A binder at this site must cover a chemically mixed surface, where strands and loops place nonpolar side chains among charged groups and exposed backbone. Any polar group it buries gives up water and needs a new partner. The target is an ABC-type transport auxiliary lipoprotein component domain-containing protein from Skermanella, possibly a single domain of it, and the binder is a nanobody. All structures and binding effects here are computed, not measured.

Target sequence: MAKFTWGLLLVIPLVAGCAETRPPPNLHVLSSLPRDAASGPGSPAAARGPVVGVEQANIPEYLDRPEIVVRTSANTLELTQGDRWGQRLQGDVTRVVADNLRGLLPSDNVFVLPLRRREMVAMTVGVDITSFERDASGNAVLNAYWTVLDGQTEAVRAGARARYVEPVEGEGADATVAAMTRTLASLSRDIAAGIKRAGSRK

Starting nanobody: EVQLVESGGGLVQPGRSLTLSCAASGFTENINYVGWYRQAPGKQRELVAAIVFENIRYADSVKGRFTISRDNAKNSIYLQMNSLRPEDTALYYCAAVEFGIDVKQYWGQGTQVTVSS

Every mutation is in the binder. Each variant is built on and compared with the incumbent, the best design so far, and its mutations carry forward only if it takes that place.

## Variant 1

Val97 to Tyr changes a CDR3 residue that rests against target Val156. The mutation is predicted to stabilize the complex, and this variant becomes the incumbent. Tyr97 lies against target Ala155 and Val156 and hydrogen-bonds to the Val156 backbone, which probably outweighs some lost CDR2 packing.

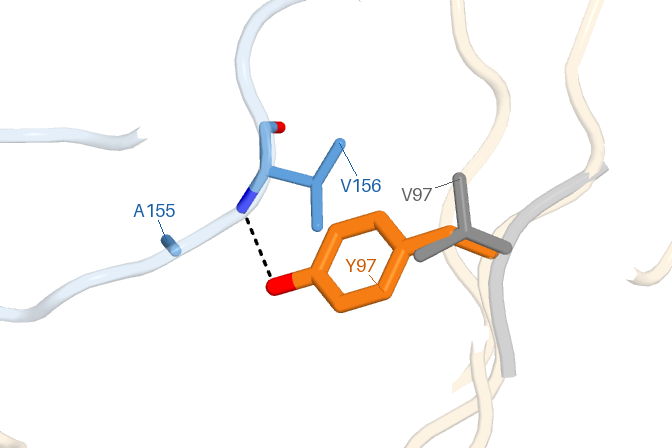
Val97 to Tyr beside target Ala155 and Val156, with the old side chain gray, the new one orange and target residues blue. The close-ups each come from a single predicted structure, whose polar contacts are dashed; a bond that most other predictions lack is treated as absent in the text.

## Variant 2

Glu29 to Asp, Tyr33 to Ile and Tyr97 to Val come together. Glu29 has no steady partner, while both tyrosines contact target Val156. The result is a large predicted loss. Asp29 remains unengaged, Ile33 only grazes the target, and Val97 lacks the hydrogen bond. Removing two rings around target Val156 is a plausible cause.

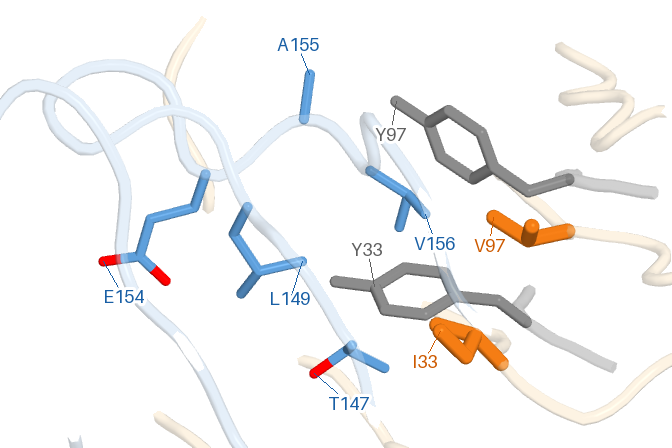
Tyr33 to Ile and Tyr97 to Val near target Thr147, Ala155 and Val156.

## Variant 3

Val52 to Ile alters a marginal CDR2 contact with target Tyr145 and Thr147, and Tyr97 to Glu replaces the ring on target Ala155 and Val156. The pair is predicted to diminish binding sharply. No reliable pose emerges, so the cost of burying a carboxylate is only a possible explanation.

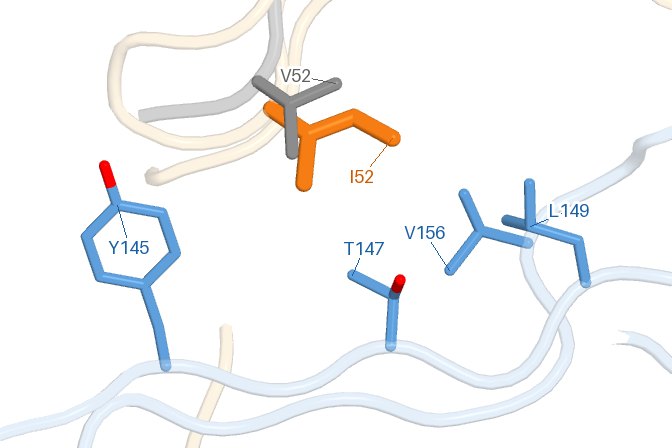
Val52 to Ile near target Tyr145, Thr147, Leu149 and Val156.

## Variant 4

Tyr97 to Leu alone exchanges the ring on target Ala155 and Val156 for a branched side chain. It is predicted to destabilize the complex severely. The binder cannot be placed with confidence, but the outcome suggests that hydrophobicity is not enough here.

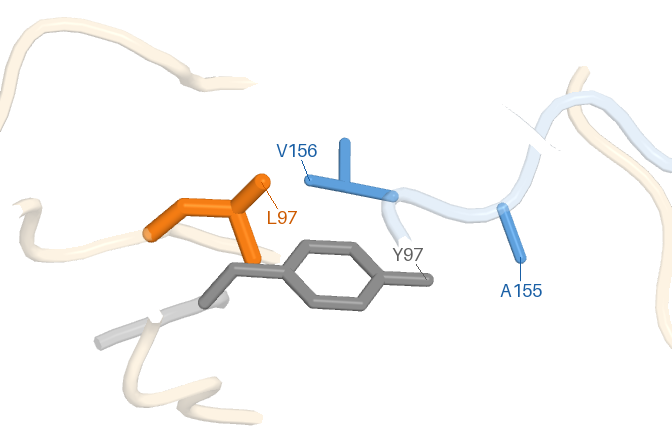
Tyr97 to Leu beside target Ala155 and Val156.

## Variant 5

Tyr97 to Asn, Phe99 to Arg and Val103 to Thr replace CDR3 residues that converge on target Val156, with Phe99 also reaching target Thr147 and Gly159, and Val103 target Ala158. A large predicted loss follows, without a dependable pose. Polar groups probably suit this largely nonpolar stretch poorly, though no single mutation can be blamed.

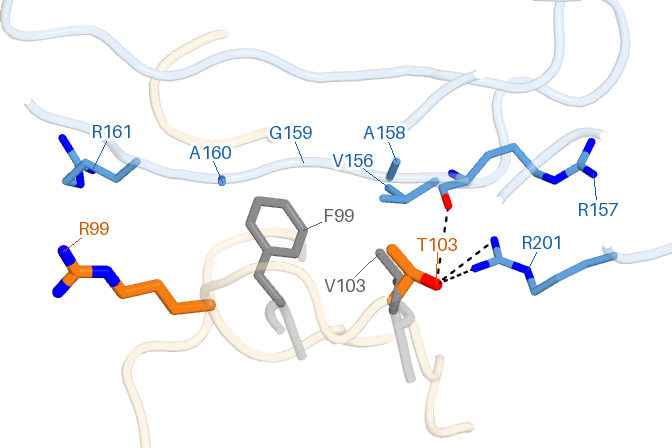
Val103 to Thr and Phe99 to Arg near target Val156 through Arg161 and Arg201.

## Variant 6

Asp102 to Asn neutralizes a CDR3 residue at the fringe of target Arg197 and Arg201. Predicted binding is essentially unchanged, and the incumbent keeps Asp102. Asn102 just brushes target Arg201, suggesting that the charge contributes little in this design.

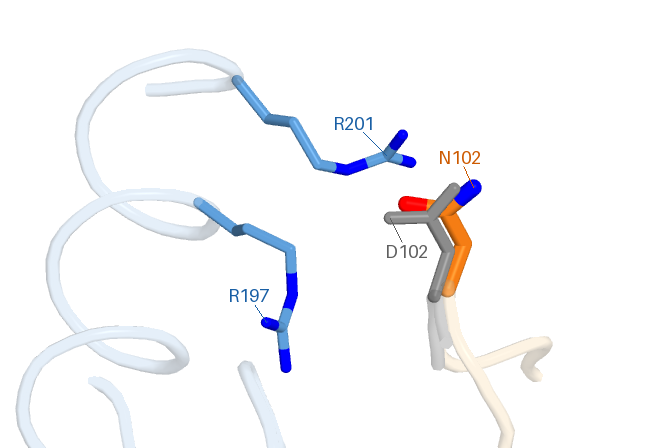
Asp102 to Asn near target Arg197 and Arg201.

## Variant 7

Val52 to Ser changes the light contact with target Tyr145 and Thr147, while Tyr97 to Pro replaces the hydrogen-bond donor to target Val156. Together they are predicted to diminish binding. Ser52 skims target Asn58, and Pro97 still meets Val156 but cannot donate a hydrogen bond. Lost contacts between the binder's framework and target Thr153 through Ala155 may add to the cost.

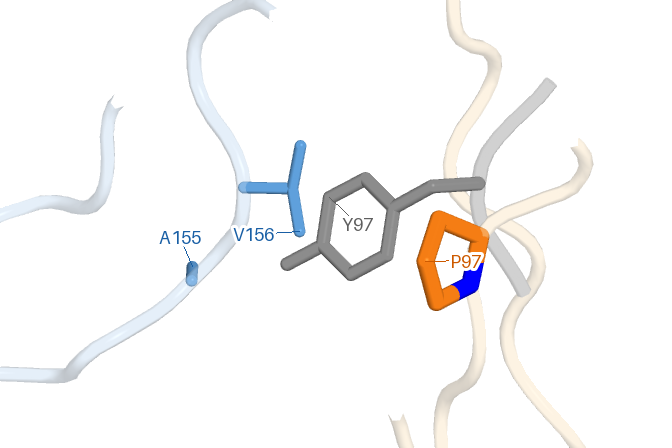
Tyr97 to Pro beside target Ala155 and Val156.

## Variant 8

Phe53 to Ile, Glu54 to Gly and Tyr97 to Ala are combined. Phe53 contacts target Tyr145 and Arg161, Glu54 forms a salt bridge with that arginine, and Tyr97 covers target Ala155 and Val156. The predicted loss is large. Ile53 retains only Tyr145, Ala97 only Val156, and Gly54 has no steady partner, so the damage may be cumulative.

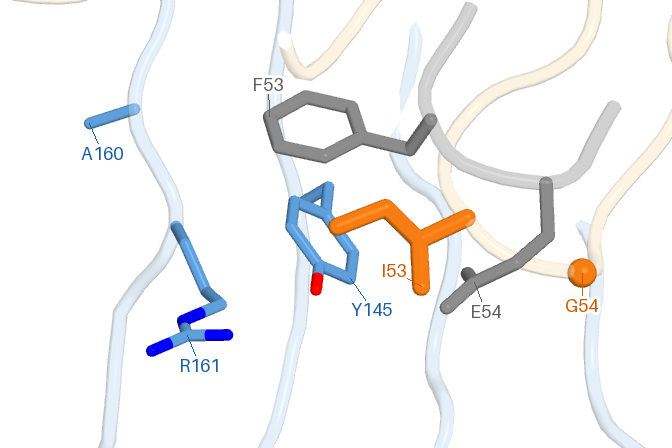
Phe53 to Ile and Glu54 to Gly near target Tyr145, Ala160 and Arg161.

## Variant 9

Phe53 to Asp, Phe99 to Leu and Val103 to Tyr alter CDR2 packing against target Tyr145 and Arg161 and CDR3 packing around target Val156. They are predicted to destabilize the complex greatly. With no trustworthy pose, contacts cannot explain the result, although lost aromatic surface and crowding by Tyr103 are both conceivable.

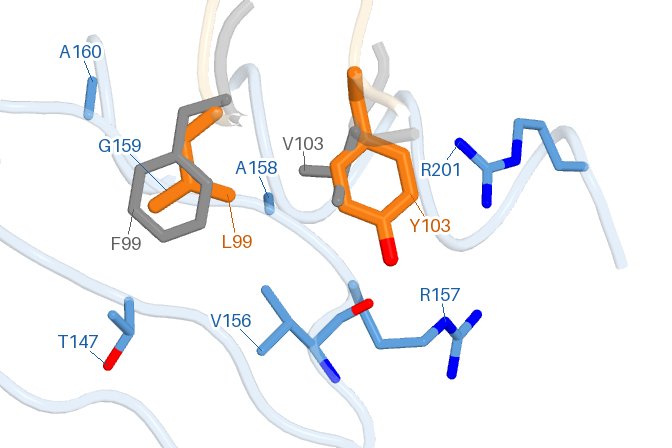
Val103 to Tyr and Phe99 to Leu, laid onto the incumbent's pose, near target Thr147 and Val156 through Ala160.

## Variant 10

Arg57 to Leu replaces the CDR2 residue that forms salt bridges with target Glu55 and Glu154. This single mutation is predicted to diminish binding steeply. Leu57 makes neither bridge and scarcely reaches target Leu149, which suggests that the two carboxylates need a positive partner.

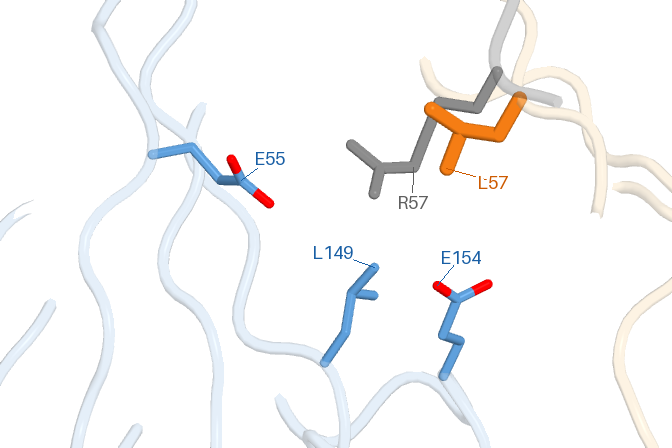
Arg57 to Leu near target Glu55, Leu149 and Glu154.

## Variant 11

Asn55 to Leu changes a CDR2 amide that hydrogen-bonds to target Asp128 and Tyr145. The outcome is a predicted loss. Leu55 touches the same residues without hydrogen bonding, and binder Arg57 loses its bridge to target Glu154. Nonpolar contact appears to be a poor substitute beside a carboxylate.

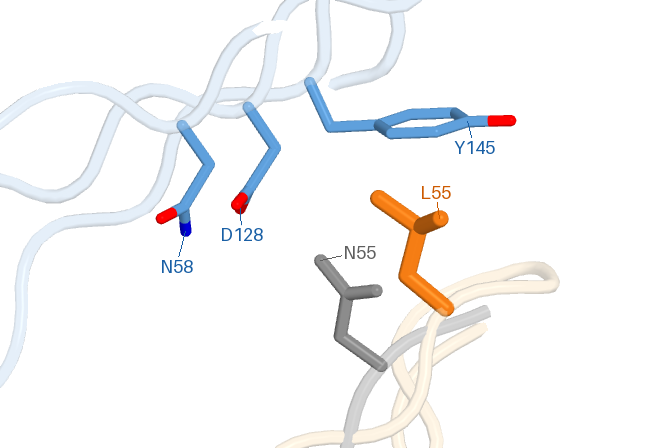
Asn55 to Leu near target Asn58, Asp128 and Tyr145.

## Variant 12

Val52 to Ser and Ile56 to Thr make CDR2 more polar. Val52 only grazes target Tyr145 and Thr147, and Ile56 has no steady contact. The pair is predicted to boost binding, and both mutations enter the incumbent. Ser52 hardly reaches target Asp128 and Thr56 stays unengaged, so their contacts do not explain the gain. It may be indirect, since binder Tyr33 now meets target Thr147 and binder Gln105 hydrogen-bonds to the target Val156 backbone.

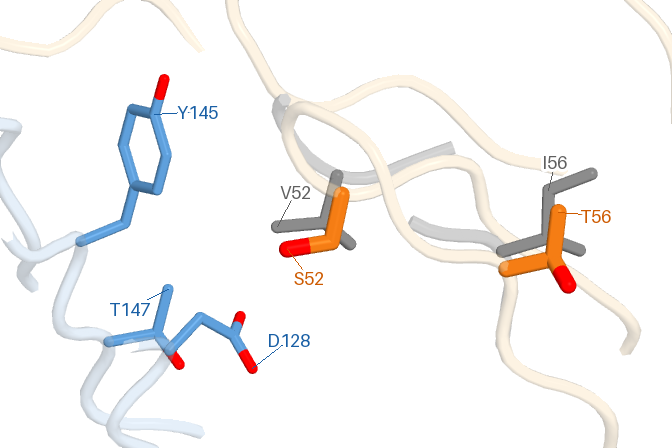
Val52 to Ser and Ile56 to Thr near target Asp128, Tyr145 and Thr147.

## Variant 13

Tyr97 to Leu, now in the new incumbent, replaces the ring on target Ala155 and Val156. A large predicted loss results. Leu97 contacts Val156 without a hydrogen bond, the pose shifts, and binder Tyr33 leaves target Thr147 and Val156. Tyr97 may therefore help hold its neighbors in register.

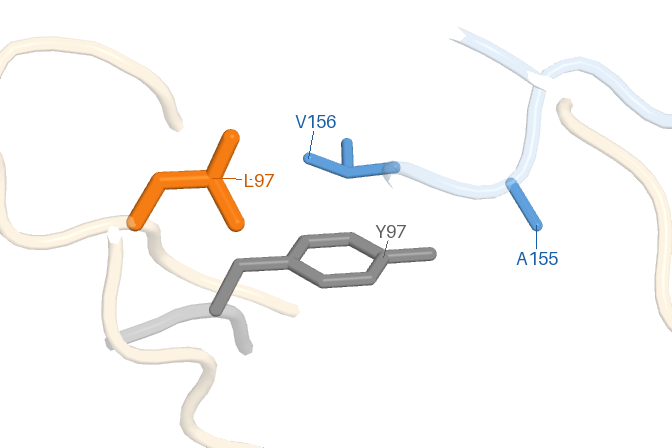
Tyr97 to Leu beside target Ala155 and Val156.

## Variant 14

Asn32 to Ser and Tyr33 to Arg alter CDR1, where Asn32 has no steady partner and Tyr33 covers target Thr147 and Val156. They are predicted to destabilize the complex markedly. Ser32 brushes target Tyr145 and Arg161, Arg33 lies against target Leu149 and Val156, and binder Tyr97 loses its hydrogen bond. A charge among nonpolar side chains is a likely, though unisolated, cause.

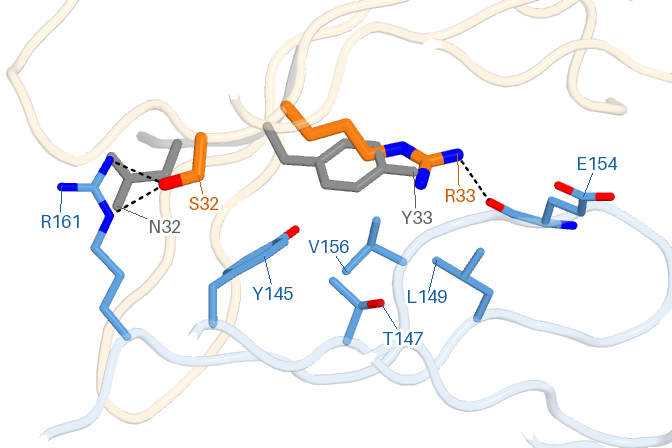
Tyr33 to Arg and Asn32 to Ser near target Tyr145, Thr147, Leu149, Val156 and Arg161.

## Variant 15

Ile101 to Glu changes a faint contact with target Arg197, and Gln105 to Phe replaces an amide hydrogen-bonded to the target Val156 backbone. The predicted loss is severe, and the pose is uncertain. Phenylalanine's side chain cannot make that bond, but the new charge could also be responsible.

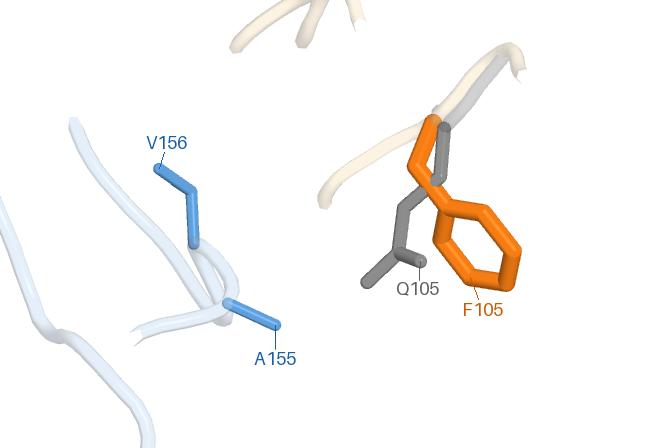
Gln105 to Phe near target Ala155 and Val156.

## Variant 16

Tyr97 to Val restores the starting residue in place of the ring on target Ala155 and Val156. The reversion is predicted to diminish binding. Val97 keeps only the packing against Val156, and binder Tyr33 loses target Thr147. As in variant 1, tyrosine's reach and hydrogen bond seem to matter.

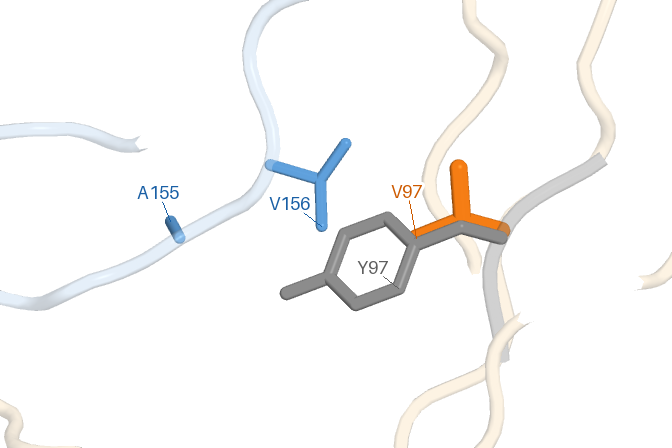
Tyr97 to Val beside target Ala155 and Val156.

## Variant 17

Ser52 to Ile, Phe53 to Ala and Arg57 to Lys reshape CDR2. Ser52 skims target Asp128, Phe53 contacts target Tyr145 and Arg161, and Arg57 bridges target Glu55 and Glu154. The combination brings a predicted gain and becomes the incumbent. Lys57 preserves both salt bridges, while binder Ile52, Ala53 and Asn32 gather against target Tyr145. A better fit around that ring may be the reason, although the three effects cannot be separated.

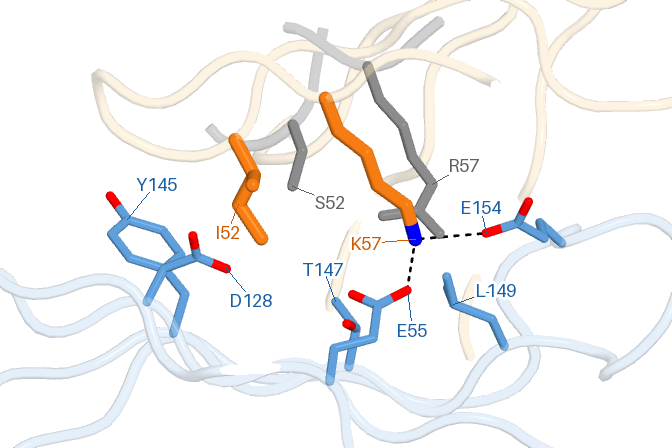
Arg57 to Lys and Ser52 to Ile near target Glu55, Asp128, Tyr145 and Glu154.

## What the predictions favor

Variant 17 is the best design overall, with a confidently modelled interface and a large predicted gain over the start. Its net mutations are Val52 to Ile, Phe53 to Ala, Ile56 to Thr, Arg57 to Lys and Val97 to Tyr.

Final nanobody: EVQLVESGGGLVQPGRSLTLSCAASGFTENINYVGWYRQAPGKQRELVAAIIAENTKYADSVKGRFTISRDNAKNSIYLQMNSLRPEDTALYYCAAYEFGIDVKQYWGQGTQVTVSS

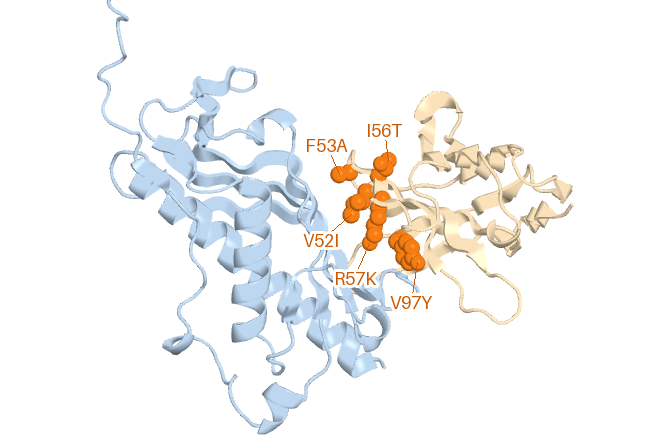
The whole final complex, with the target pale blue, the binder pale orange and side chains that differ from the start as orange spheres.

The predictions favor a binder that surrounds target Val156 with aromatic and nonpolar side chains while pairing the polar groups nearby. Single mutations give the clearest support to tyrosine at binder position 97, which both packs and bonds to the target backbone, a positive residue at 57 facing target Glu55 and Glu154, and a hydrogen-bonding residue at 55 beside target Asp128. Combined mutations suggest keeping binder Tyr33, Phe99 and Val103. The binder's framework residues Tyr37 and Leu47 hold the target loop at Thr153 through Ala155, but are never varied.

Binder position 102 tolerates loss of its charge, and position 53 needs no ring in the final context. The changes to avoid are replacing Tyr97, putting leucine in place of the polar partners at 55 and 57, and, less certainly, bringing charge into the cluster around target Val156.